Client: What does the starting design look like, and how does it sit? The target is a PepSY domain-containing protein from Chloroflexota, possibly just one domain of it.

Target: MDPKTIKSISAQIYRQFPEMSGIAPKVRARPVPESQRAFKKPAAPTYLLNYQTKAALPEGKSISRWVRVVVDAQGKIIKITTSH

Starting nanobody: QVQLQESGGGLVQAGGSLRLSCAASGNSFSNYIYGWYRQAPGKERELVASIAPGIGPDYADSVKGRFTISRDNAKNTVYLQMNSLKPEDTAVYYCAASRIRITGTAQEINFNFDYWGQGTQVTVSS

Co-folded model of the target and the binder:
């Protein structure tokens, strides 16, 4: 995935989830496994961008905060899943 | 469930403006995300604009700066304001929606929409 596209997606995510500002996402492609596409060509790949940080809680505790973004090959957001 | 009905399409000169409306009926208007798609003859359907509660609007590059999506919760209506129209904007425009899902502490916003309107024709003449 193009770094310029990751930067553009991240700018949108930082506006919506300010707690993720400055966090570089972990990026994975999500193709259908080669063994399973023997009968059908897969659709264009999608990508998962995972933004994660820790938020402080009372009494010295913390909780993992995450935002997971599925995008198409052009970087258009298909799905957003959040920890809250 | 939600039912969607588009209106506001028509014939307009290049450079003109139209506002499309998508009336949503059913329960829980605010529990859905909405999008506008368009499909020109012989082309694949494309997402033009989308909006969800708590997430700012998003646009296809081809319409950024010209189109504005908005929602009016009091009227259960989603709008697409289309300015500076070009002949390339000629298409059937569809309103679409999907329900926001909450699972435990997670919220899922899915732009693979489940509900669709019937479409409204927009024709931009040169």
């Amino acid at each position: 995935m193009d770094p310029k596209t990751i930067k553009s997606i991240s700018a949108q995510i930082y506006r919506q989830f300010p707690e993720m500002s400055g966090i570089a996402p972990k990026v994975r492609a999500r193709p259908v496994p080669e063994s399973q596409r023997a009968f059908k060509k897969p659709a264009a790949p999608t990508y998962l961008l995972n933004y994660q940080t820790k938020a402080a809680l009372p009494e010295g505790k913390s909780i993992s905060r995450w935002v997971r973004v599925v995008v198409d090959a052009q970087g258009k957001i298909i799905k957003i899943t959040t920890s809250h | 469930q939600v039912q969607l009905q588009e209106s506001g399409g028509g014939l307009v000169q290049a450079g003109g403006s139209l506002r499309l409306s998508c009336a949503a009926s059913g329960n829980s208007f605010s529990n859905y995300i909405y999008g506008w798609y368009r499909q020109a003859p012989g082309k694949e359907r494309e997402l033009v604009a989308s909006i969800a509660p708590g997430i700012g609007p998003d646009y296809a590059d081809s319409v950024k700066g010209r189109f504005t999506i908005s929602r009016d919760n009091a009227k259960n209506t989603v709008y697409l304001q289309m300015n500076s129209l070009k002949p390339e904007d000629t298409a059937v425009y569809y309103c679409a929606a999907s329900r926001i899902r909450i699972t435990g502490t997670a919220q899922e916003i899915n732009f693979n929409f489940d509900y669709w309107g019937q479409g409204t024709q927009v024709t931009v003449s040169s």

Consultant: The structures are predicted, and every verdict on binding is computed from them rather than measured. Numbering runs sequentially along each chain, without an antibody scheme.

The binder's CDR3 lies along a target strand, pairing backbone to backbone: Thr105 with His84, Gln107 with Thr82, Ile109 with Ile80 and Phe111 with Ile78. Its Ala106 rests on the target's Trp66, and Phe111 on Ile77 and Ile78. Binder Glu108 and Asn110 lean on target Lys79, with Glu108 forming a salt bridge.

In CDR2, Ile55 and Gly56 meet the target's helical Gln16. The backbone of Tyr59 hydrogen-bonds to target Lys76, which also has the framework's like-charged Lys64 nearby.

Client: Does changing the binder's glutamate 108 to aspartate and asparagine 110 to glutamine strengthen binding?

Consultant: No, predicted binding gets much weaker. Both original residues touch the target's Lys79, and the variant finds no reliable placement. Aspartate keeps the charge but may be too short for the salt bridge, though either edit could be responsible.

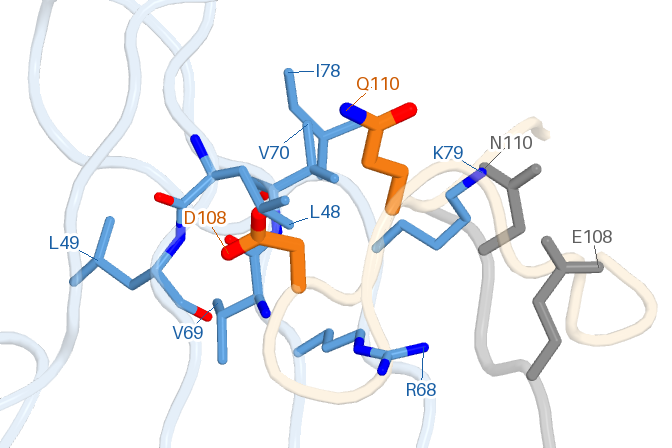
Glutamate 108 to aspartate and asparagine 110 to glutamine, overlaid on the earlier pose near target Ile78 and Lys79, with old side chains gray, new ones orange and target residues blue. Only one of the repeated predictions is pictured each time, with dashes for its possible hydrogen bonds; the discussion ignores those that don't recur across predictions.

Client: True or false: with alanine 106 to threonine and glutamate 108 to tyrosine, it no longer binds as well as the starting design.

Consultant: True, it is predicted to bind less well. The model cannot settle on a pose. Tyrosine gives up the charge that pairs with the target's Lys79, and threonine brings a hydroxyl toward Trp66. Either might hurt.

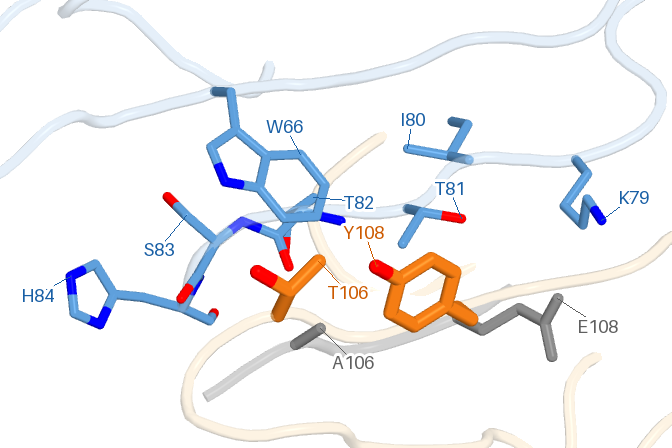
Alanine 106 to threonine and glutamate 108 to tyrosine, overlaid on the earlier pose near target Trp66 and Lys79.

Client: If I introduce glycine 54 to serine and asparagine 110 to phenylalanine, does binding go down?

Consultant: No, it holds steady in the prediction. Phe110 takes over the packing on target Lys79, while Glu108 loses its own. Ser54 drops glycine's faint touch on Gln16. Nearby, binder Ile55 moves from Gln16 to Phe17, Asp58 hydrogen-bonds to Gln12, and Lys64 approaches the like-charged Arg15. The changes seem to cancel, so the starting design remains the current lead.

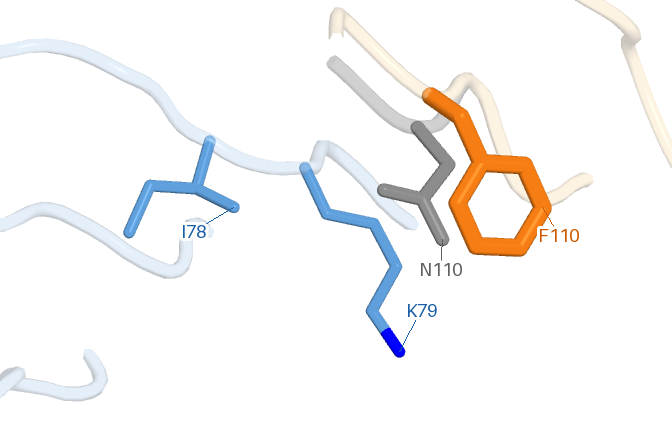
Asparagine 110 to phenylalanine, beside target Ile78 and Lys79.

Client: Do tyrosine 59 to phenylalanine and asparagine 110 to tyrosine favour binding or disfavour it?

Consultant: Neither, the model suggests. Again a ring at 110 lies against target Lys79 as Glu108's packing disappears. Phe59 loses the backbone bond to Lys76 and just grazes Arg15. Perhaps in compensation, binder Ile55 reaches Phe17, Gly56 pairs with Gln16's backbone and Asp58 bonds to Gln12.

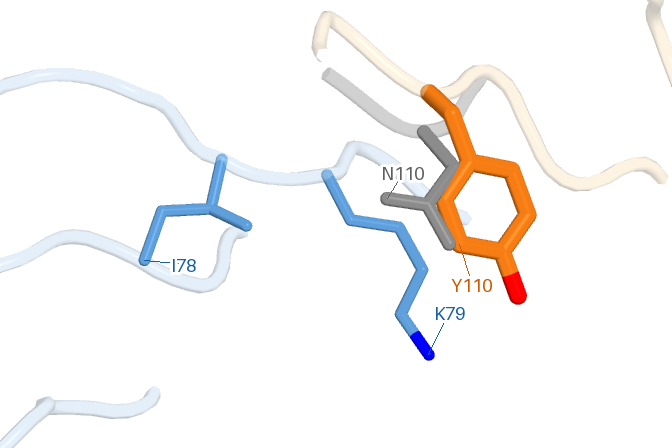
Asparagine 110 to tyrosine, beside target Ile78 and Lys79.

Client: Is binding stronger with isoleucine 55 to glutamine, alanine 106 to tyrosine and asparagine 110 to aspartate?

Consultant: No, it is expected to weaken. The original residues meet the target's Gln16, Trp66 and Lys79 respectively, but this variant has no dependable pose. Tyrosine may crowd Trp66, or position 55 may miss its hydrophobic side chain.

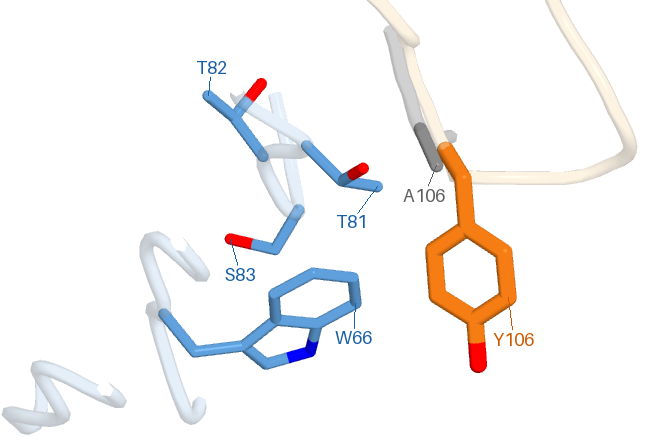
Alanine 106 to tyrosine, near target Trp66 and Thr81 to Ser83.

Client: True or false: alanine 106 to serine with glutamate 108 to arginine falls short of the current lead.

Consultant: True, modelled binding is poorer. Its placement is uncertain too. Arginine puts a positive charge where glutamate pairs with the target's Lys79, so repulsion is plausible, and serine offers Trp66 a more polar partner.

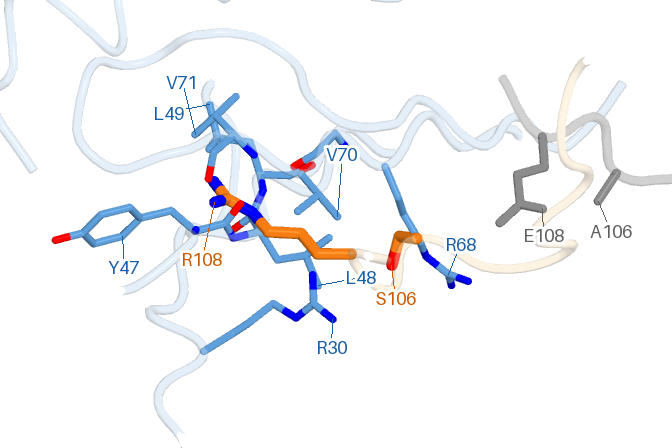
Alanine 106 to serine and glutamate 108 to arginine, overlaid on the earlier pose with target Arg30, Tyr47 to Leu49 and Arg68 to Val71.

Client: Does binding drop with threonine 105 to asparagine, alanine 106 to isoleucine and glutamine 107 to arginine?

Consultant: No, the prediction goes up, and this becomes the current lead. The backbone bonds to target His84 and Thr82 survive, and both Asn105 and Arg107 now pack against His84. Ile106 offers Trp66 more hydrophobic surface than alanine does, and its branching suits a strand. All are plausible contributors, but their shares can't be separated.

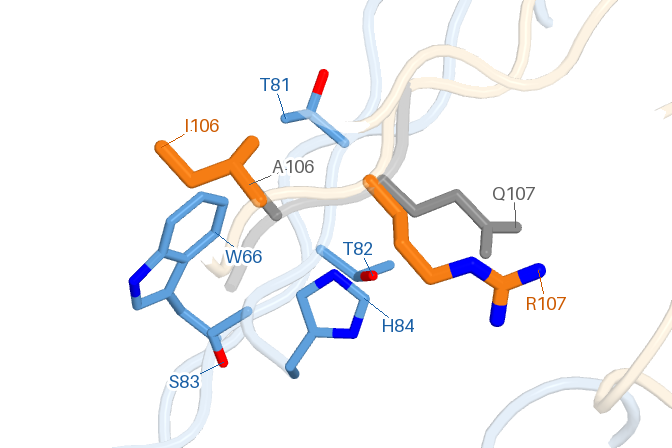
Glutamine 107 to arginine and alanine 106 to isoleucine, with target Trp66, Thr82 and His84.

Client: Which way do isoleucine 33 to arginine and asparagine 110 to glutamate push binding?

Consultant: The prediction favours them, so both carry forward. The contacts hardly explain why. Position 33, in CDR1, has no consistent contact before or after. Asn110 only brushes target Ile78 in the previous lead, and Glu110 brushes Ile78 and Lys79. Attraction to the lysine is possible, but no salt bridge appears.

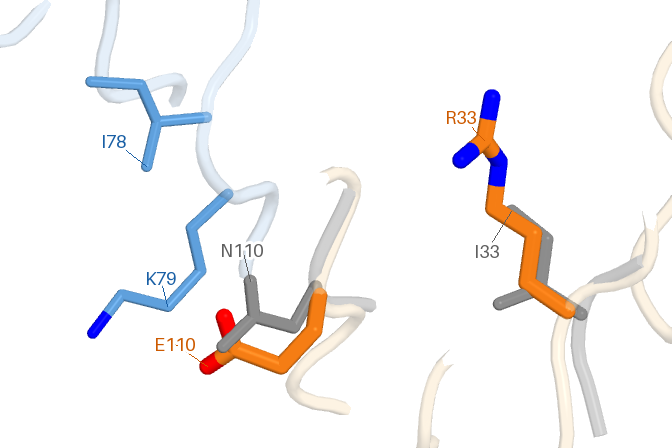
Asparagine 110 to glutamate and isoleucine 33 to arginine, shown with target Ile78 and Lys79.

Client: Do asparagine 105 to aspartate, isoleucine 109 to leucine and asparagine 112 to glycine strengthen binding?

Consultant: No, computed binding gets far weaker. No convincing pose remains. In the current lead, Asn105 and Ile109 pair with the backbone of target His84 and Ile80, while Asn112 skims Lys76 and Ile78. Leucine favours a strand less than isoleucine does, and glycine adds flexibility, so the pairing may loosen.

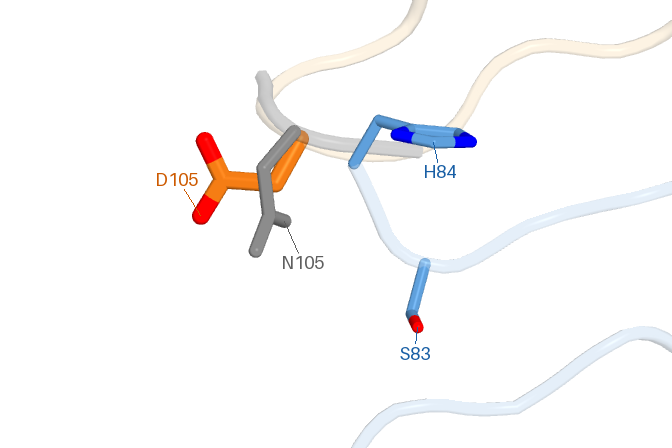
Asparagine 105 to aspartate, beside target Ser83 and His84.

Client: True or false: isoleucine 55 to phenylalanine with aspartate 58 to glutamine binds less well than the current lead.

Consultant: True, according to the prediction. Phe55 keeps the packing on target Gln16 and Phe17. However, Asp58 in the current lead has a hydrogen bond to Gln12 and a salt bridge to Arg15, and neutral Gln58 makes only glancing contact. That loss probably outweighs a new bond from Gly56's backbone to Gln16 and the easing of Lys64 away from Arg15.

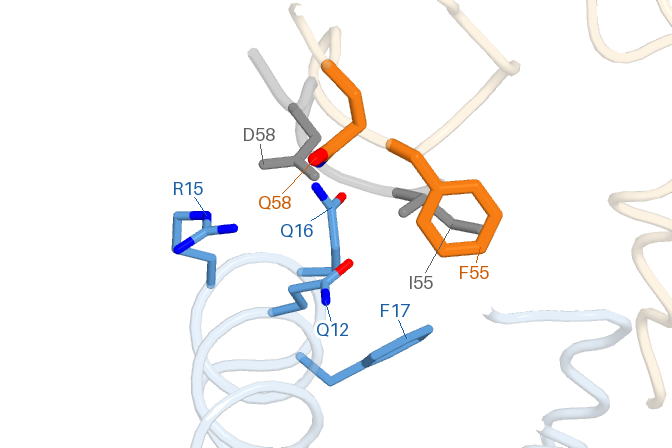
Isoleucine 55 to phenylalanine and aspartate 58 to glutamine, with target Gln12, Arg15, Gln16 and Phe17.

Client: If I introduce asparagine 105 to leucine, isoleucine 106 to asparagine and isoleucine 109 to leucine, does binding go down?

Consultant: Yes, it is predicted to drop sharply. The model can no longer place the binder with confidence. Asn106 replaces the hydrophobic partner of target Trp66, and the other edits alter residues paired with His84 and Ile80. Leu109 recurs in a large loss, which is suggestive without isolating it.

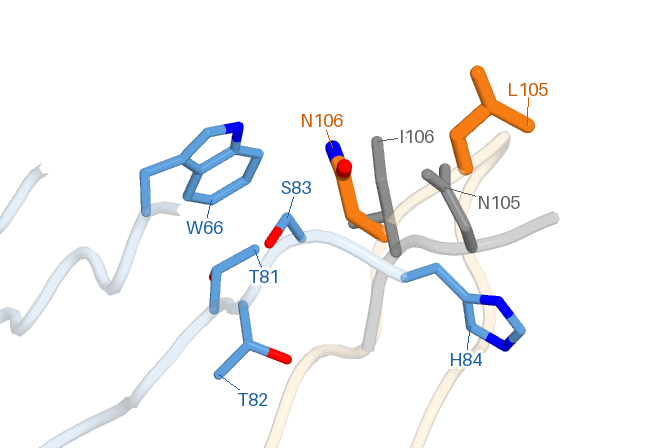
Isoleucine 106 to asparagine and asparagine 105 to leucine, near target Trp66 and His84.

Client: Do aspartate 58 to asparagine, asparagine 105 to serine and arginine 107 to lysine favour binding or disfavour it?

Consultant: They disfavour it in the model. Ser105 and Lys107 keep the backbone pairing, and Lys107 adds packing on target Thr82. Asn58, though, loses hold of both Gln12 and Arg15. Even with Lys64 no longer close to Arg15, the missing negative charge looks the likeliest cost.

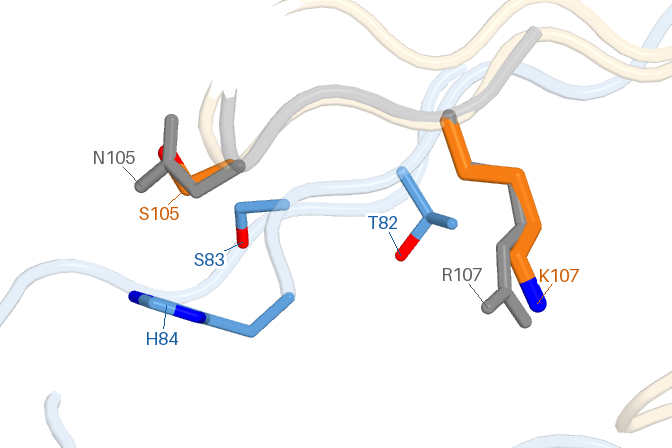
Arginine 107 to lysine and asparagine 105 to serine, along target Thr82, Ser83 and His84.

Client: Is binding strengthened by isoleucine 55 to tyrosine and isoleucine 109 to glycine?

Consultant: No, it is expected to be much weaker. There is no trustworthy pose. Glycine could let the segment paired with target Ile80 flex out of register, and tyrosine may fit poorly where Ile55 lies against Gln16 and Phe17.

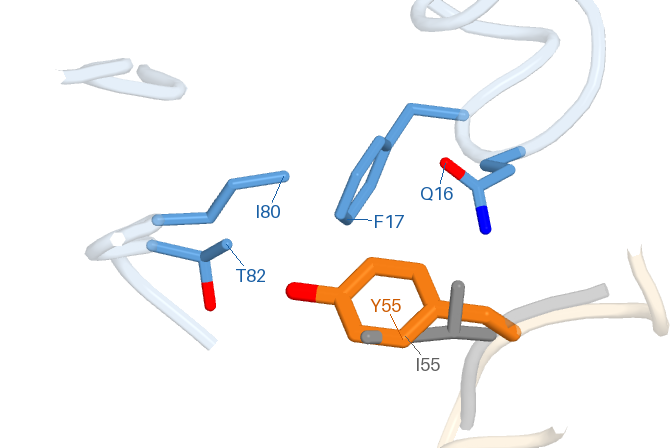
Isoleucine 55 to tyrosine, overlaid on the earlier pose near target Gln16, Phe17, Ile80 and Thr82.

Client: True or false: with isoleucine 55 to histidine and asparagine 112 to tyrosine, it no longer matches the current lead.

Consultant: True, predicted binding falls a long way. The pose is again unresolved. Histidine brings a polar ring to the target's Gln16 and Phe17, while tyrosine adds bulk where Asn112 scarcely meets Lys76 and Ile78. Either could be disruptive.

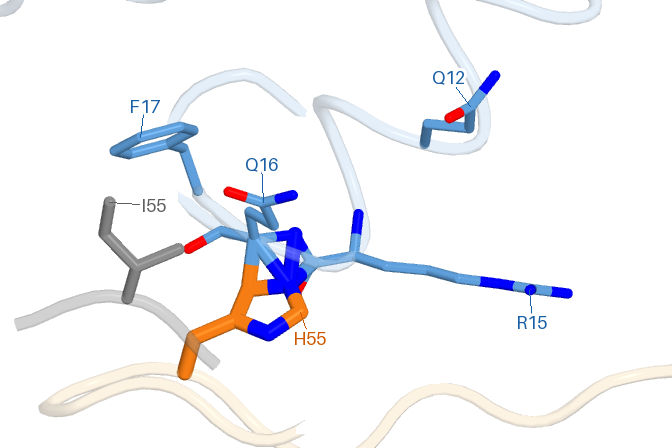
Isoleucine 55 to histidine, near target Gln12, Arg15, Gln16 and Phe17.

Client: Does binding go down with isoleucine 55 to methionine and glycine 56 to asparagine?

Consultant: No, computed binding goes up, making this the current lead. Flexible, hydrophobic Met55 preserves the packing on target Gln16 and Phe17. Where Gly56 only grazes Gln16, Asn56 hydrogen-bonds to Arg15's backbone, pairs with Gln16's backbone and packs against Gln16 and Pro18. That points to asparagine, though methionine may contribute.

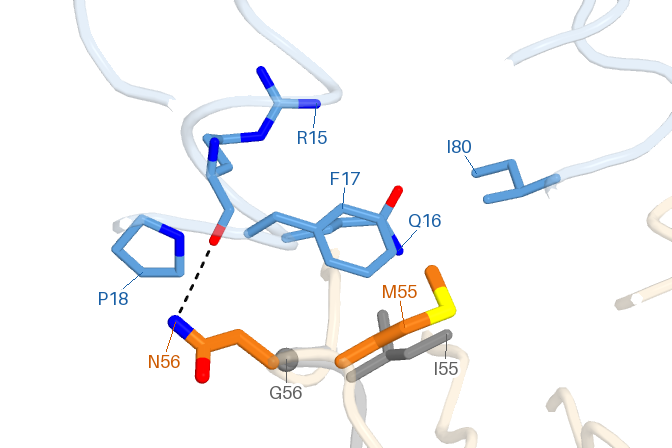
Isoleucine 55 to methionine and glycine 56 to asparagine, against target Arg15, Gln16, Phe17 and Pro18.

Client: Do asparagine 56 to glutamine, glutamate 108 to tryptophan and isoleucine 109 to valine favour binding?

Consultant: They are predicted to disfavour it. The longer Gln56 keeps its other contacts but misses the backbone of target Arg15. Trp108 trades the Lys79 salt bridge for packing on Thr81, and Asn105 stops packing on His84. Val109, branched like isoleucine, keeps its bond to Ile80 and packs there too, so the lost polar contacts seem the likelier cause.

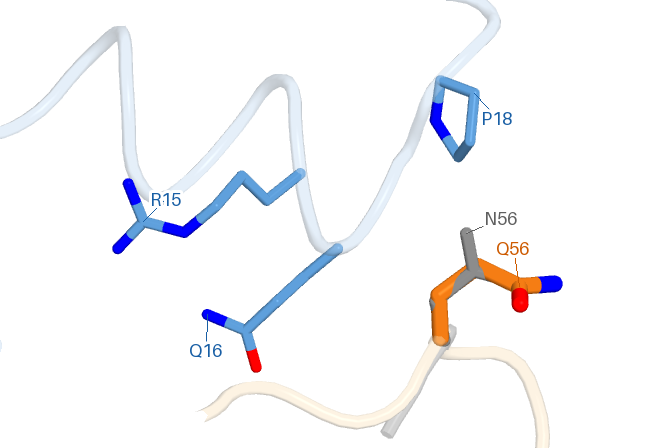
Asparagine 56 to glutamine, beside target Arg15, Gln16 and Pro18.

Client: Do asparagine 56 to aspartate and aspartate 58 to arginine strengthen binding?

Consultant: No, modelled binding gets far weaker. The variant has no secure placement. Aspartate lacks the side-chain hydrogen-bond donor that Asn56 can offer the backbone of target Arg15, and Arg58 would turn a salt bridge with that same arginine into repulsion.

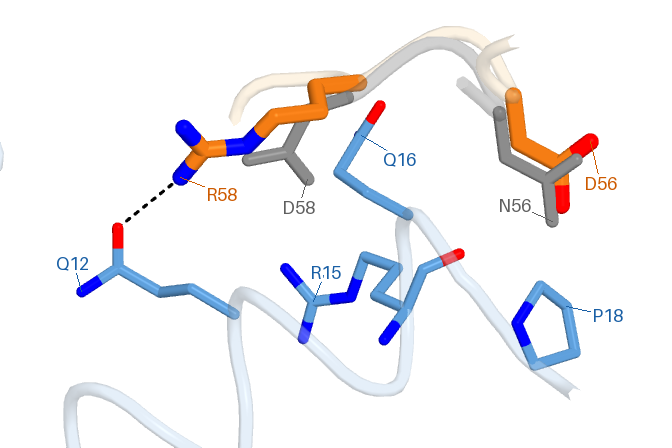
Aspartate 58 to arginine and asparagine 56 to aspartate, near target Gln12, Arg15, Gln16 and Pro18.

Client: Which design comes out best overall?

Consultant: The one carrying Arg33, Met55, Asn56, Asn105, Ile106, Arg107 and Glu110. It is predicted to bind far better than the start, with a confidently modelled interface.

Final nanobody: QVQLQESGGGLVQAGGSLRLSCAASGNSFSNYRYGWYRQAPGKERELVASIAPGMNPDYADSVKGRFTISRDNAKNTVYLQMNSLKPEDTAVYYCAASRIRITGNIREIEFNFDYWGQGTQVTVSS

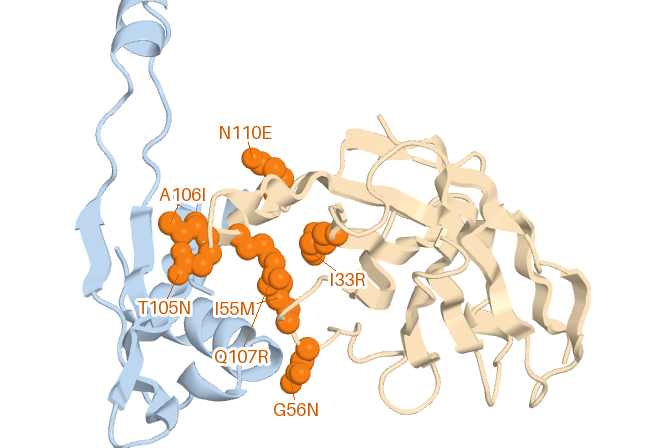
The final complex, with the target pale blue, the binder pale orange and side chains that differ from the start as orange spheres.

Client: So what does this target want from a binder?

Consultant: The predictions favour a CDR3 that pairs with the target's backbone from Ile78 to His84, through binder positions 105, 107, 109 and 111. They favour a strand-forming branched residue such as isoleucine at 109, phenylalanine at 111 against Ile77, Ile78 and Ile80, isoleucine at 106 on Trp66, and glutamate at 108 for Lys79. Position 110 is more permissive, tolerating aromatic rings as well as glutamate.

At the target's helix, they favour methionine or isoleucine at 55 against Gln16 and Phe17, asparagine at 56 for Arg15's backbone, and aspartate at 58 for its charge.

They argue against removing or reversing the charges at 58 and 108, polar residues at 106, rings or glutamine at 55, and leucine or glycine at 109. Since every variant combines edits, these single-position preferences remain inferences.